# Tuning a minibinder against a Rieske protein

The target is a Rieske (2Fe-2S) protein from Actinomycetota.

Target sequence: MSESWERVARSAEVTGPRFLRVEVGGRPVLLTRLSDGSVVAFGTICPHQGLPLDEGSLWEDEVDCPHHHYTYDPHTGENRFPKHVVPGRRTRTVPGIDAFAARDEGGWVHVGPRRRRPD

Starting binder: MLSRREILEYGMALIYYYYYNGKDVRDLINLIIKYLNEMVAEGNINEDDRKRILEFLLYQIKEAFGDEYNKL

Backbone model:
Amino acid sequence: MSESWERVARSAEVTGPRFLRVEVGGRPVLLTRLSDGSVVAFGTICPHQGLPLDEGSLWEDEVDCPHHHYTYDPHTGENRFPKHVVPGRRTRTVPGIDAFAARDEGGWVHVGPRRRRPD
Amino acid sequence: MLSRREILEYGMALIYYYYYNGKDVRDLINLIIKYLNEMVAEGNINEDDRKRILEFLLYQIKEAFGDEYNKL
Repeated sequence: MSESWERVARSAEVTGPRFLRVEVGGRPVLLTRLSDGSVVAFGTICPHQGLPLDEGSLWEDEVDCPHHHYTYDPHTGENRFPKHVVPGRRTRTVPGIDAFAARDEGGWVHVGPRRRRPD
Repeated sequence: MLSRREILEYGMALIYYYYYNGKDVRDLINLIIKYLNEMVAEGNINEDDRKRILEFLLYQIKEAFGDEYNKL
């Protein structure tokens, strides 16, 4: 049995560092292209305050939220910076974003299963 | 020459230092702006980096200093 993959955009439309919004199985997903040319796919919601990532961009190949500049790993969705909350508060884990498998083949970008988050 | 991550970490360390030593938030903000402007002038970071770093650090200062920041 093959995994479920959906063709979602022409390769030429996914240029980075800005994000392209697509629908995958009725769910919104953001696409972009890293500096090495690879494509990545992730959810639309920054978990910091629940605000949309759509107007963000890559910053040194990290997903940069436009609201408060929390950044996330584009492959795994894990938070990269900041790792801590403000002074005078106990250290807390910052949540990650959803990440999805993605590939660029035959002139098209495909999105596959949601990746398992390392909790 | 400092990386983006080193600049962000240094900025956070300055915020912690001013916060825990009761130092003036206005002085902190002015110092951060001065350093970032110097880093742009020296070619260490570009204008887009400066904008994102400053927005991040100002948000963190607001969260740490609260009422004192809101009076500026």

Every structure here is computed, and every change in binding reflects how a prediction model judges the variant's interface, with nothing measured.

## 1. Y16L and F56Q

What happens when the starting binder, our first reference, takes Y16L in helix 1 and F56Q in helix 3?

Prediction: The variant is a much poorer predicted binder. Binder Y16 hydrogen-bonds to the backbone of target V85 and rests on P87, whereas leucine only meets V86. Binder Q56 keeps phenylalanine's contacts with target H69 and F81, loses P82 and adds a hydrogen bond to the H69 backbone. Binder R52 also loses its bond to target S57. Either mutation could be responsible, and neither is kept.

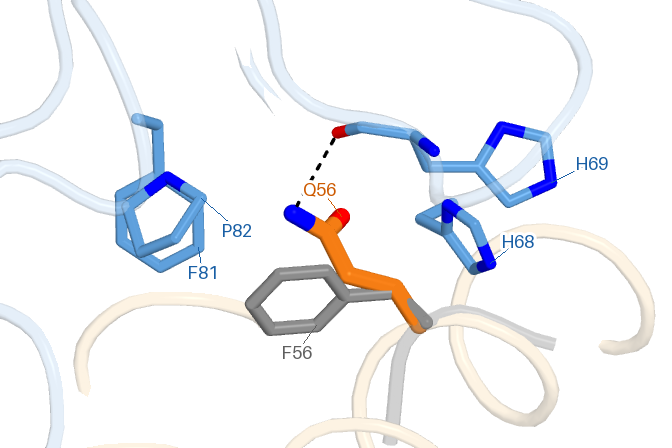
F56Q beside target H68, H69, F81 and P82, with the old side chain gray, the new one orange and target residues blue. Only one of the repeated predictions is pictured each time, with dashes for its possible hydrogen bonds; a bond that most other predictions lack is treated as absent in the text.

## 2. L14K

How does the binder respond to L14K in helix 1?

Prediction: The mutation is computed to be strongly unfavorable. Neither side chain touches the target consistently, so contacts do not explain the result. A charge in place of leucine may disturb the binder's own packing. The reference stays.

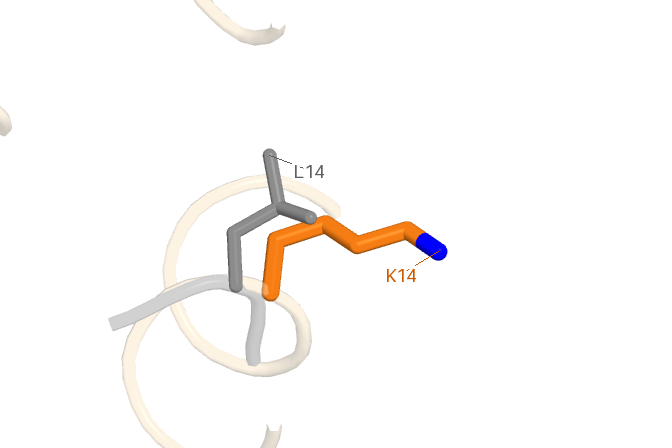
L14K, with no target residue near enough to draw.

## 3. Y16E

What does Y16E do in helix 1?

Prediction: It gives a poorer predicted binder and is dropped. Glutamate only grazes target V86, giving up tyrosine's packing on P87 and its bond to the V85 backbone. A shorter, charged side chain is plausibly a weaker partner for this nonpolar loop segment. Binder R4 also loses its salt bridge to target E62.

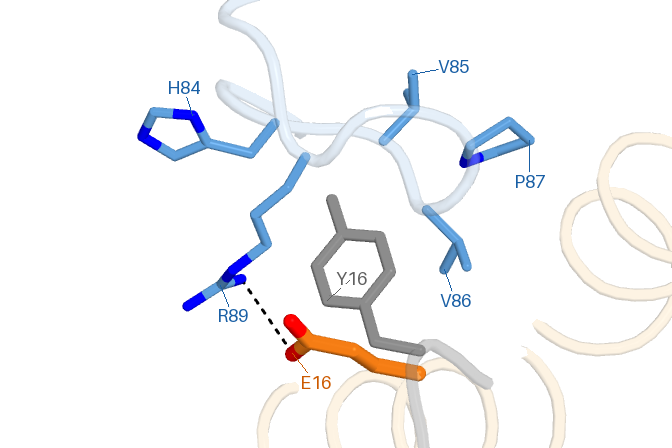
Y16E with target H84, V85, V86, P87 and R89.

## 4. L8Q and I15V

What follows from pairing L8Q and I15V in helix 1?

Prediction: The variant is a better predicted binder and becomes the reference. Binder L8 lies against target F81, while glutamine reaches both F81 and W59. Its flexible chain and flat amide may suit these aromatic rings. Binder V15 gives up isoleucine's faint contact with target P87, and binder Y16 loses its bond to the target V85 backbone, so that bond appears dispensable. The gain cannot be assigned to either mutation alone.

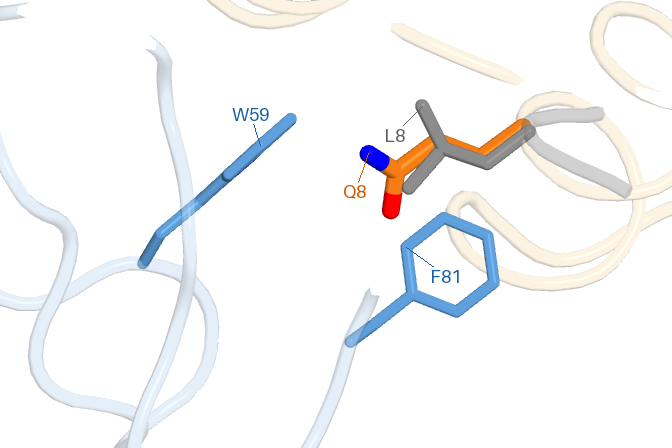
L8Q next to target W59 and F81.

## 5. E9R and R52Y

How does the new reference fare with E9R in helix 1 and R52Y in helix 3?

Prediction: The pair is computed to be highly unfavorable and is discarded. Binder position 9 contacts target F81 with either side chain. Binder R52 forms a salt bridge with target D64, hydrogen-bonds to S57 and lies against W59 and H69. Tyrosine hydrogen-bonds to D64 and still meets H69, but loses the charge pairing, S57 and W59. Binder R4 also loses its salt bridges to target E60 and E62. Weaker anchoring on these acidic residues is a plausible cause.

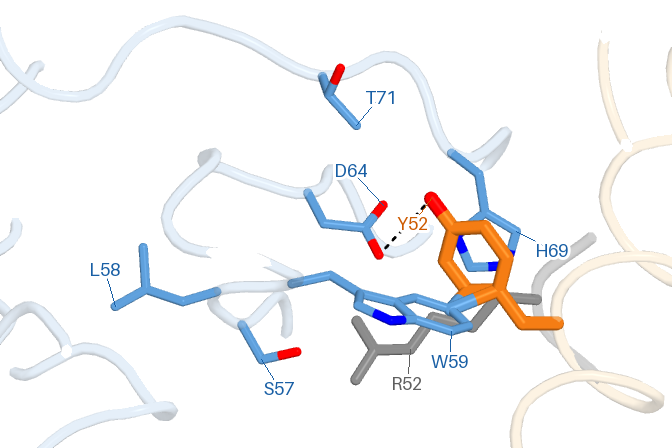
R52Y among target S57, L58, W59, D64, H69 and T71.

## 6. R52Y and Q60V

What if R52Y is combined with Q60V, also in helix 3?

Prediction: This is a far poorer predicted binder, and the reference stands. Binder Y52 again trades the salt bridge to target D64 for a hydrogen bond and leaves S57 and W59. Binder Q60 only brushes target Y70 and V86, while valine settles against V85. Binder Y59 gains contacts with target Y70 and V85, but binder R4 loses its bridge to target E62. Two large losses sharing R52Y point toward that mutation, without isolating it.

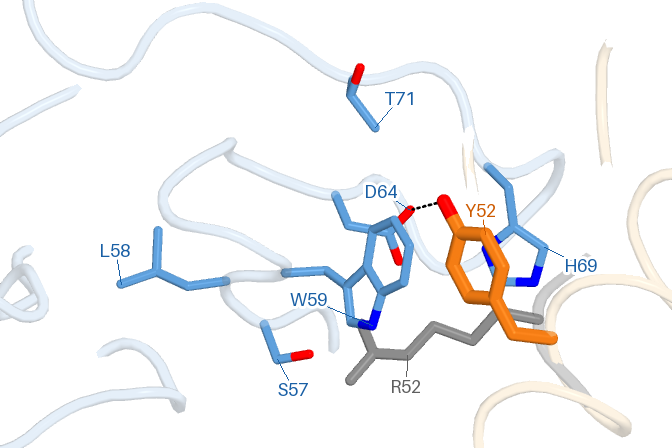
R52Y with target S57, L58, W59, D64, H69 and T71 around it.

## 7. Q8R and R52D

What is the effect of Q8R in helix 1 together with R52D in helix 3?

Prediction: The combination is computed to be very unfavorable and is not kept. The model finds no reliable placement for this variant, so its contacts cannot be read. In the reference, binder Q8 touches target W59 and F81, and binder R52 pairs with target D64. Aspartate there would face a like charge, a possible cause, though Q8R may also contribute.

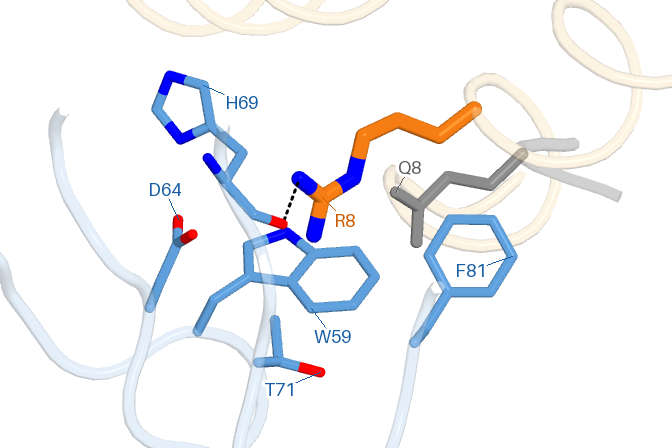
Q8R with target W59, D64, H69, T71 and F81.

## 8. F56Q

What does F56Q do by itself in helix 3 of the current reference?

Prediction: It yields a better predicted binder, which becomes the reference. Glutamine gives up phenylalanine's contact with target P82, stays against H69 and F81, and hydrogen-bonds to the H69 backbone. An amide can satisfy a backbone polar group as a phenyl ring cannot, which may explain the gain. Binder M12 now meets target F81, while binder Q8 leaves target W59. This casts suspicion on Y16L in variant 1, although that variant also lacked L8Q and I15V.

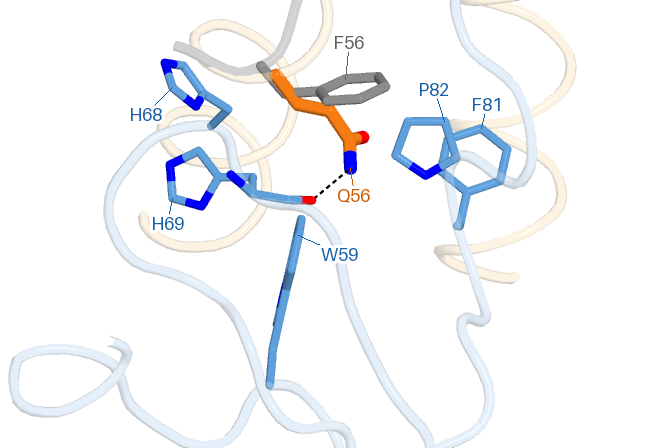
F56Q alongside target W59, H68, H69, F81 and P82.

## 9. Y20F

How does Y20F in helix 1 affect the design?

Prediction: Computed binding is essentially unchanged, so the reference keeps tyrosine. Binder Y20 hydrogen-bonds to the backbone of target P87, whereas phenylalanine, lacking the hydroxyl, makes no lasting contact. That bond seems to contribute little.

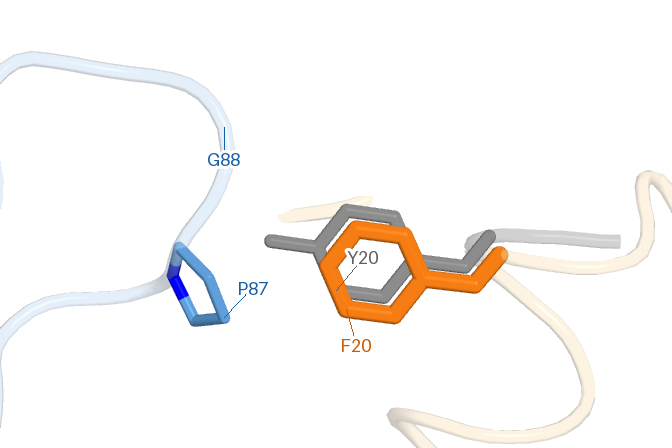
Y20F near target P87 and G88.

## 10. Q8M and R52N

What comes of Q8M in helix 1 with R52N in helix 3?

Prediction: The result is a much poorer predicted binder and is set aside. Its position on the target is too uncertain to describe new contacts. The mutations remove binder Q8, which touches target F81, and binder R52, which pairs with target D64. Asparagine is short and neutral, so it cannot supply that salt bridge. Every replacement of R52 so far accompanies a large loss, though always with a second mutation.

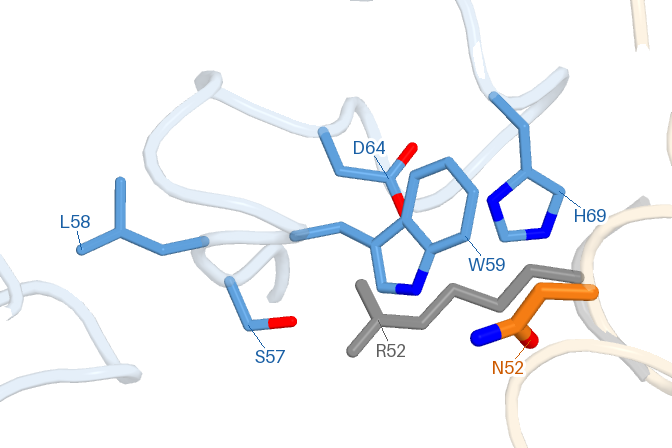
R52N with target S57, L58, W59, D64 and H69.

## 11. N44H and Q60H

What happens with N44H in a binder loop and Q60H in helix 3?

Prediction: The pair is computed to be about neutral and is not adopted. Binder position 44 has no stable target contact in either form. Binder Q60 hydrogen-bonds to target Y70, and histidine packs against that residue instead, suggesting that ring contact can stand in for the bond.

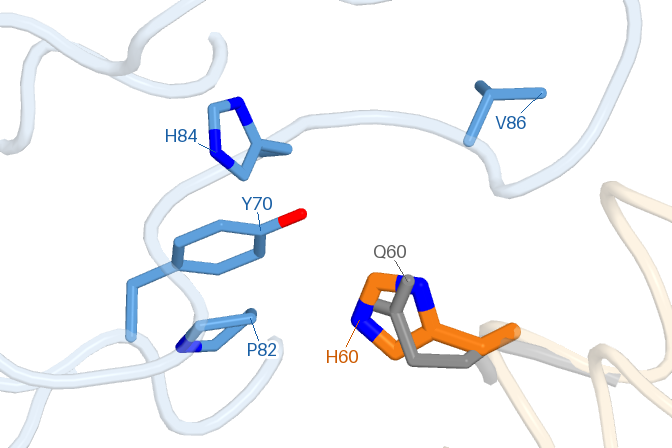
Q60H beside target Y70, P82, H84 and V86.

## 12. Y59L

How does the design fare with Y59L in helix 3?

Prediction: Leucine is computed to be strongly unfavorable, so tyrosine stays. Binder Y59 lies against target H48 and H68 and hydrogen-bonds to Q49. Leucine retains only H68, and binder R52 loses its bond to target S57. This polar, histidine-rich patch appears to suit a long aromatic side chain with a hydrogen-bonding tip.

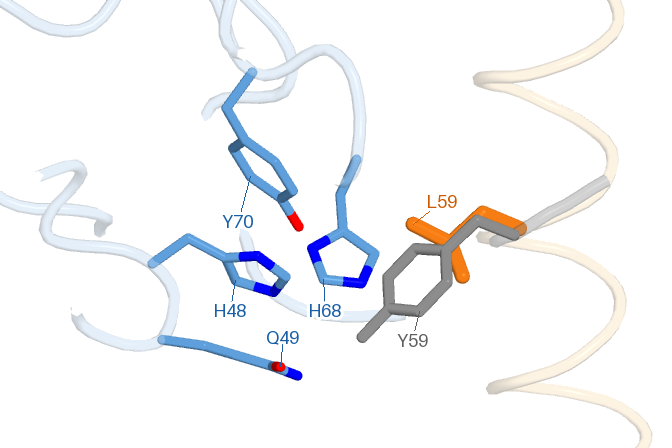
Y59L with target H48, Q49, H68 and Y70.

## 13. G11L and Y20F

What do G11L and Y20F do together in helix 1?

Prediction: The variant is a comparable predicted binder, and the reference remains. Binder position 11 does not engage the target as glycine or leucine. Binder F20 again forfeits tyrosine's bond to the target P87 backbone. Since Y20F alone is neutral, the added bulk at position 11 appears tolerated too.

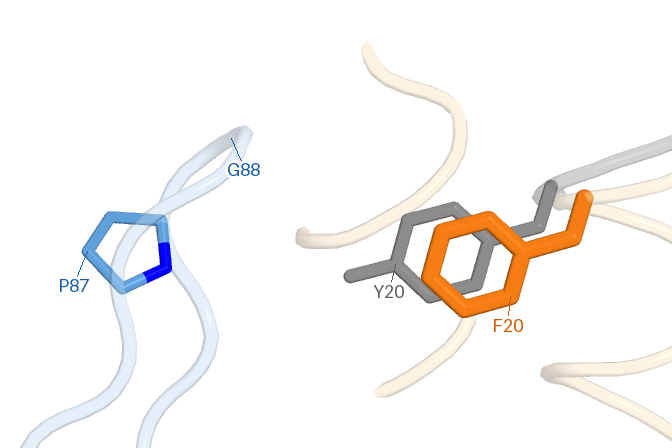
Y20F by target P87 and G88.

## 14. Q60M and E63W

What is the outcome of Q60M and E63W in helix 3?

Prediction: They make a far poorer predicted binder and are dropped. Binder M60 exchanges glutamine's hydrogen bond to target Y70 for contact with V86. Binder W63 also meets target V86, whereas glutamate only skims R89. Binder Y19 and Y20 gain contacts with target P87 and G88, respectively. Extra contact with this loop evidently does not ensure a better interface. Losing Y70 or the acid near R89 might matter, but the effects cannot be separated.

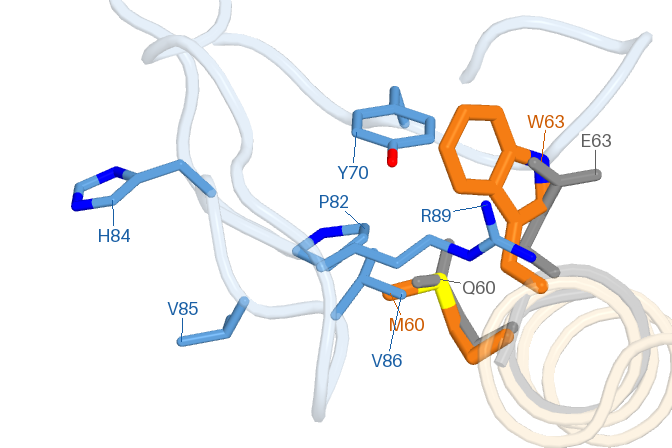
Q60M and E63W with target Y70, P82, H84, V85, V86 and R89.

## 15. R4K and E63I

How do R4K in helix 1 and E63I in helix 3 change the picture?

Prediction: Together they are computed to be highly unfavorable, and neither is retained. Binder R4 forms salt bridges with target E60 and E62 and hydrogen-bonds to the W59 backbone. Lysine still lies against W59 and E60, but of those three bonds it keeps only the E60 bridge, perhaps because it lacks arginine's broad, multi-donor tip. Binder I63 gains contacts with target V85, V86 and R89, while binder R52 loses target S57. As variant 14 also places a nonpolar residue at 63, both mutations are suspect.

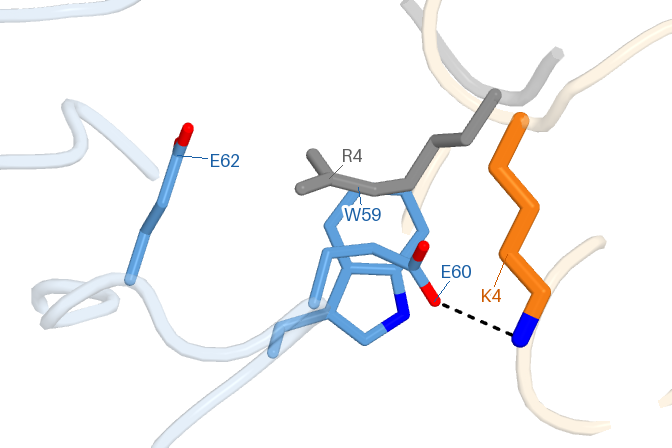
R4K beside target W59, E60 and E62.

## 16. Y16E and L57F

What happens when Y16E in helix 1 is paired with L57F in helix 3?

Prediction: The computed effect is roughly neutral, so the reference holds. Binder E16 keeps tyrosine's contact with target V86 but loses P87, which binder Y19 now touches. Binder F57 reaches target F81, where leucine has no steady contact. These additions may offset the cost of Y16E seen in variant 3, or the altered reference may depend less on Y16.

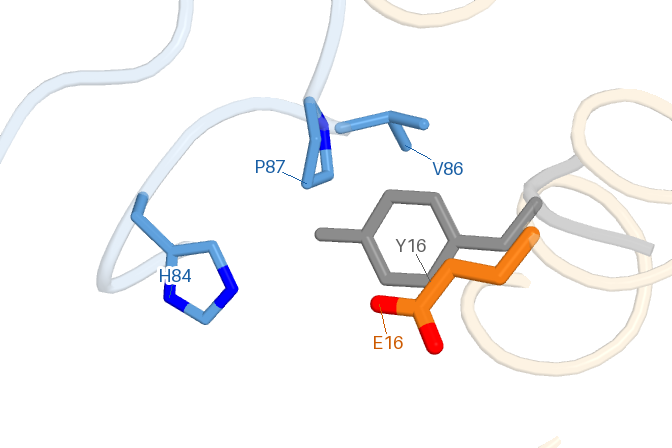
Y16E with target H84, V86 and P87.

## 17. Q8I

What does Q8I do in helix 1?

Prediction: It gives a much poorer predicted binder, so glutamine stays. Both side chains contact target F81, but with isoleucine, binder M12 loses F81 and binder Q60 loses its bond to target Y70. Isoleucine branches close to the backbone and may fit less well here, shifting contacts farther along the interface.

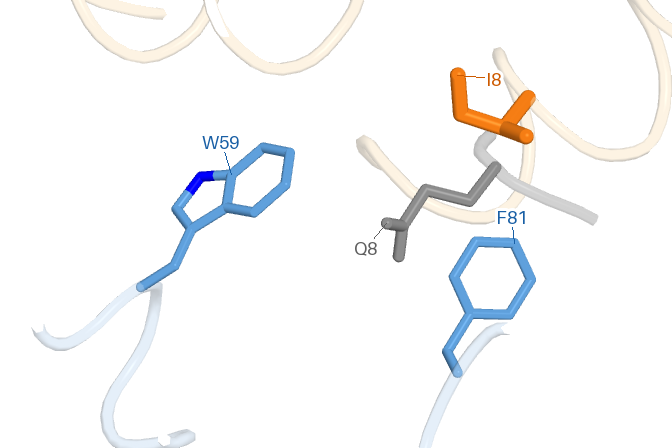
Q8I next to target W59 and F81.

## 18. I29V

How does I29V in helix 2 affect the binder?

Prediction: The mutation is computed to make no appreciable difference and is not adopted. Neither side chain has a persistent target contact, and the binder seems to tolerate one less carbon here.

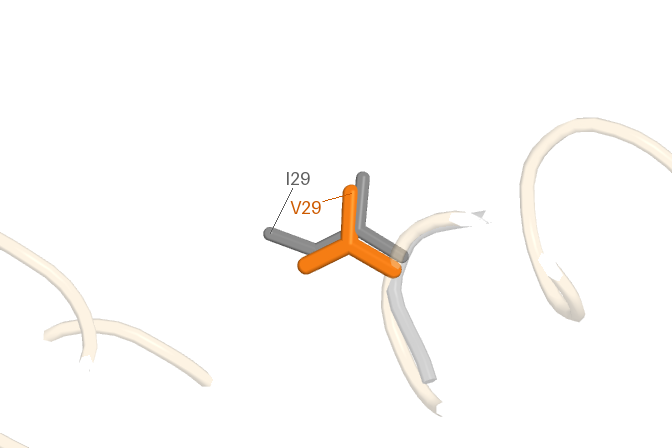
I29V, with no target residue close enough to show.

## The final design

The best design is variant 8, carrying L8Q, I15V and F56Q. It is a much better predicted binder than the start, with a confidently modelled interface.

Final binder: MLSRREIQEYGMALVYYYYYNGKDVRDLINLIIKYLNEMVAEGNINEDDRKRILEQLLYQIKEAFGDEYNKL

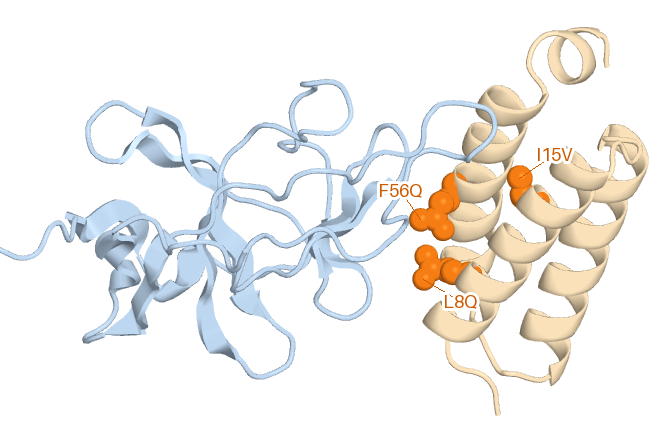
The whole final complex, with the target pale blue, the binder pale orange and side chains that differ from the start as orange spheres.

## What the predictions favor

Binder helices 1 and 3 carry the interface. The predictions favor arginines facing the target's acidic residues: binder R4 against target E60 and E62, and binder R52 against target D64, S57, W59 and H69. Both are changed only in paired mutations, so their importance is inferred.

Single mutations give firmer evidence elsewhere. Binder position 59 favors tyrosine over leucine against target H48, Q49 and H68. Position 56 favors glutamine over phenylalanine, adding a bond to the target H69 backbone. Position 8 favors glutamine over isoleucine beside target F81, a ring also contacted by binder R5, E9, M12 and Q56.

Binder position 60 does well with glutamine or histidine facing target Y70, and tyrosine is the safer choice at 16, near target V86 and P87. Positions 11, 20, 29 and 44 appear tolerant of the substitutions tried.

The predictions argue against lysine at binder position 14, even without target contact, and against replacing R4, R52 or Y59. They also discourage adding nonpolar side chains at 60 or 63 to grip target V85 and V86: every variant that does so is a much poorer predicted binder, though each carries two mutations.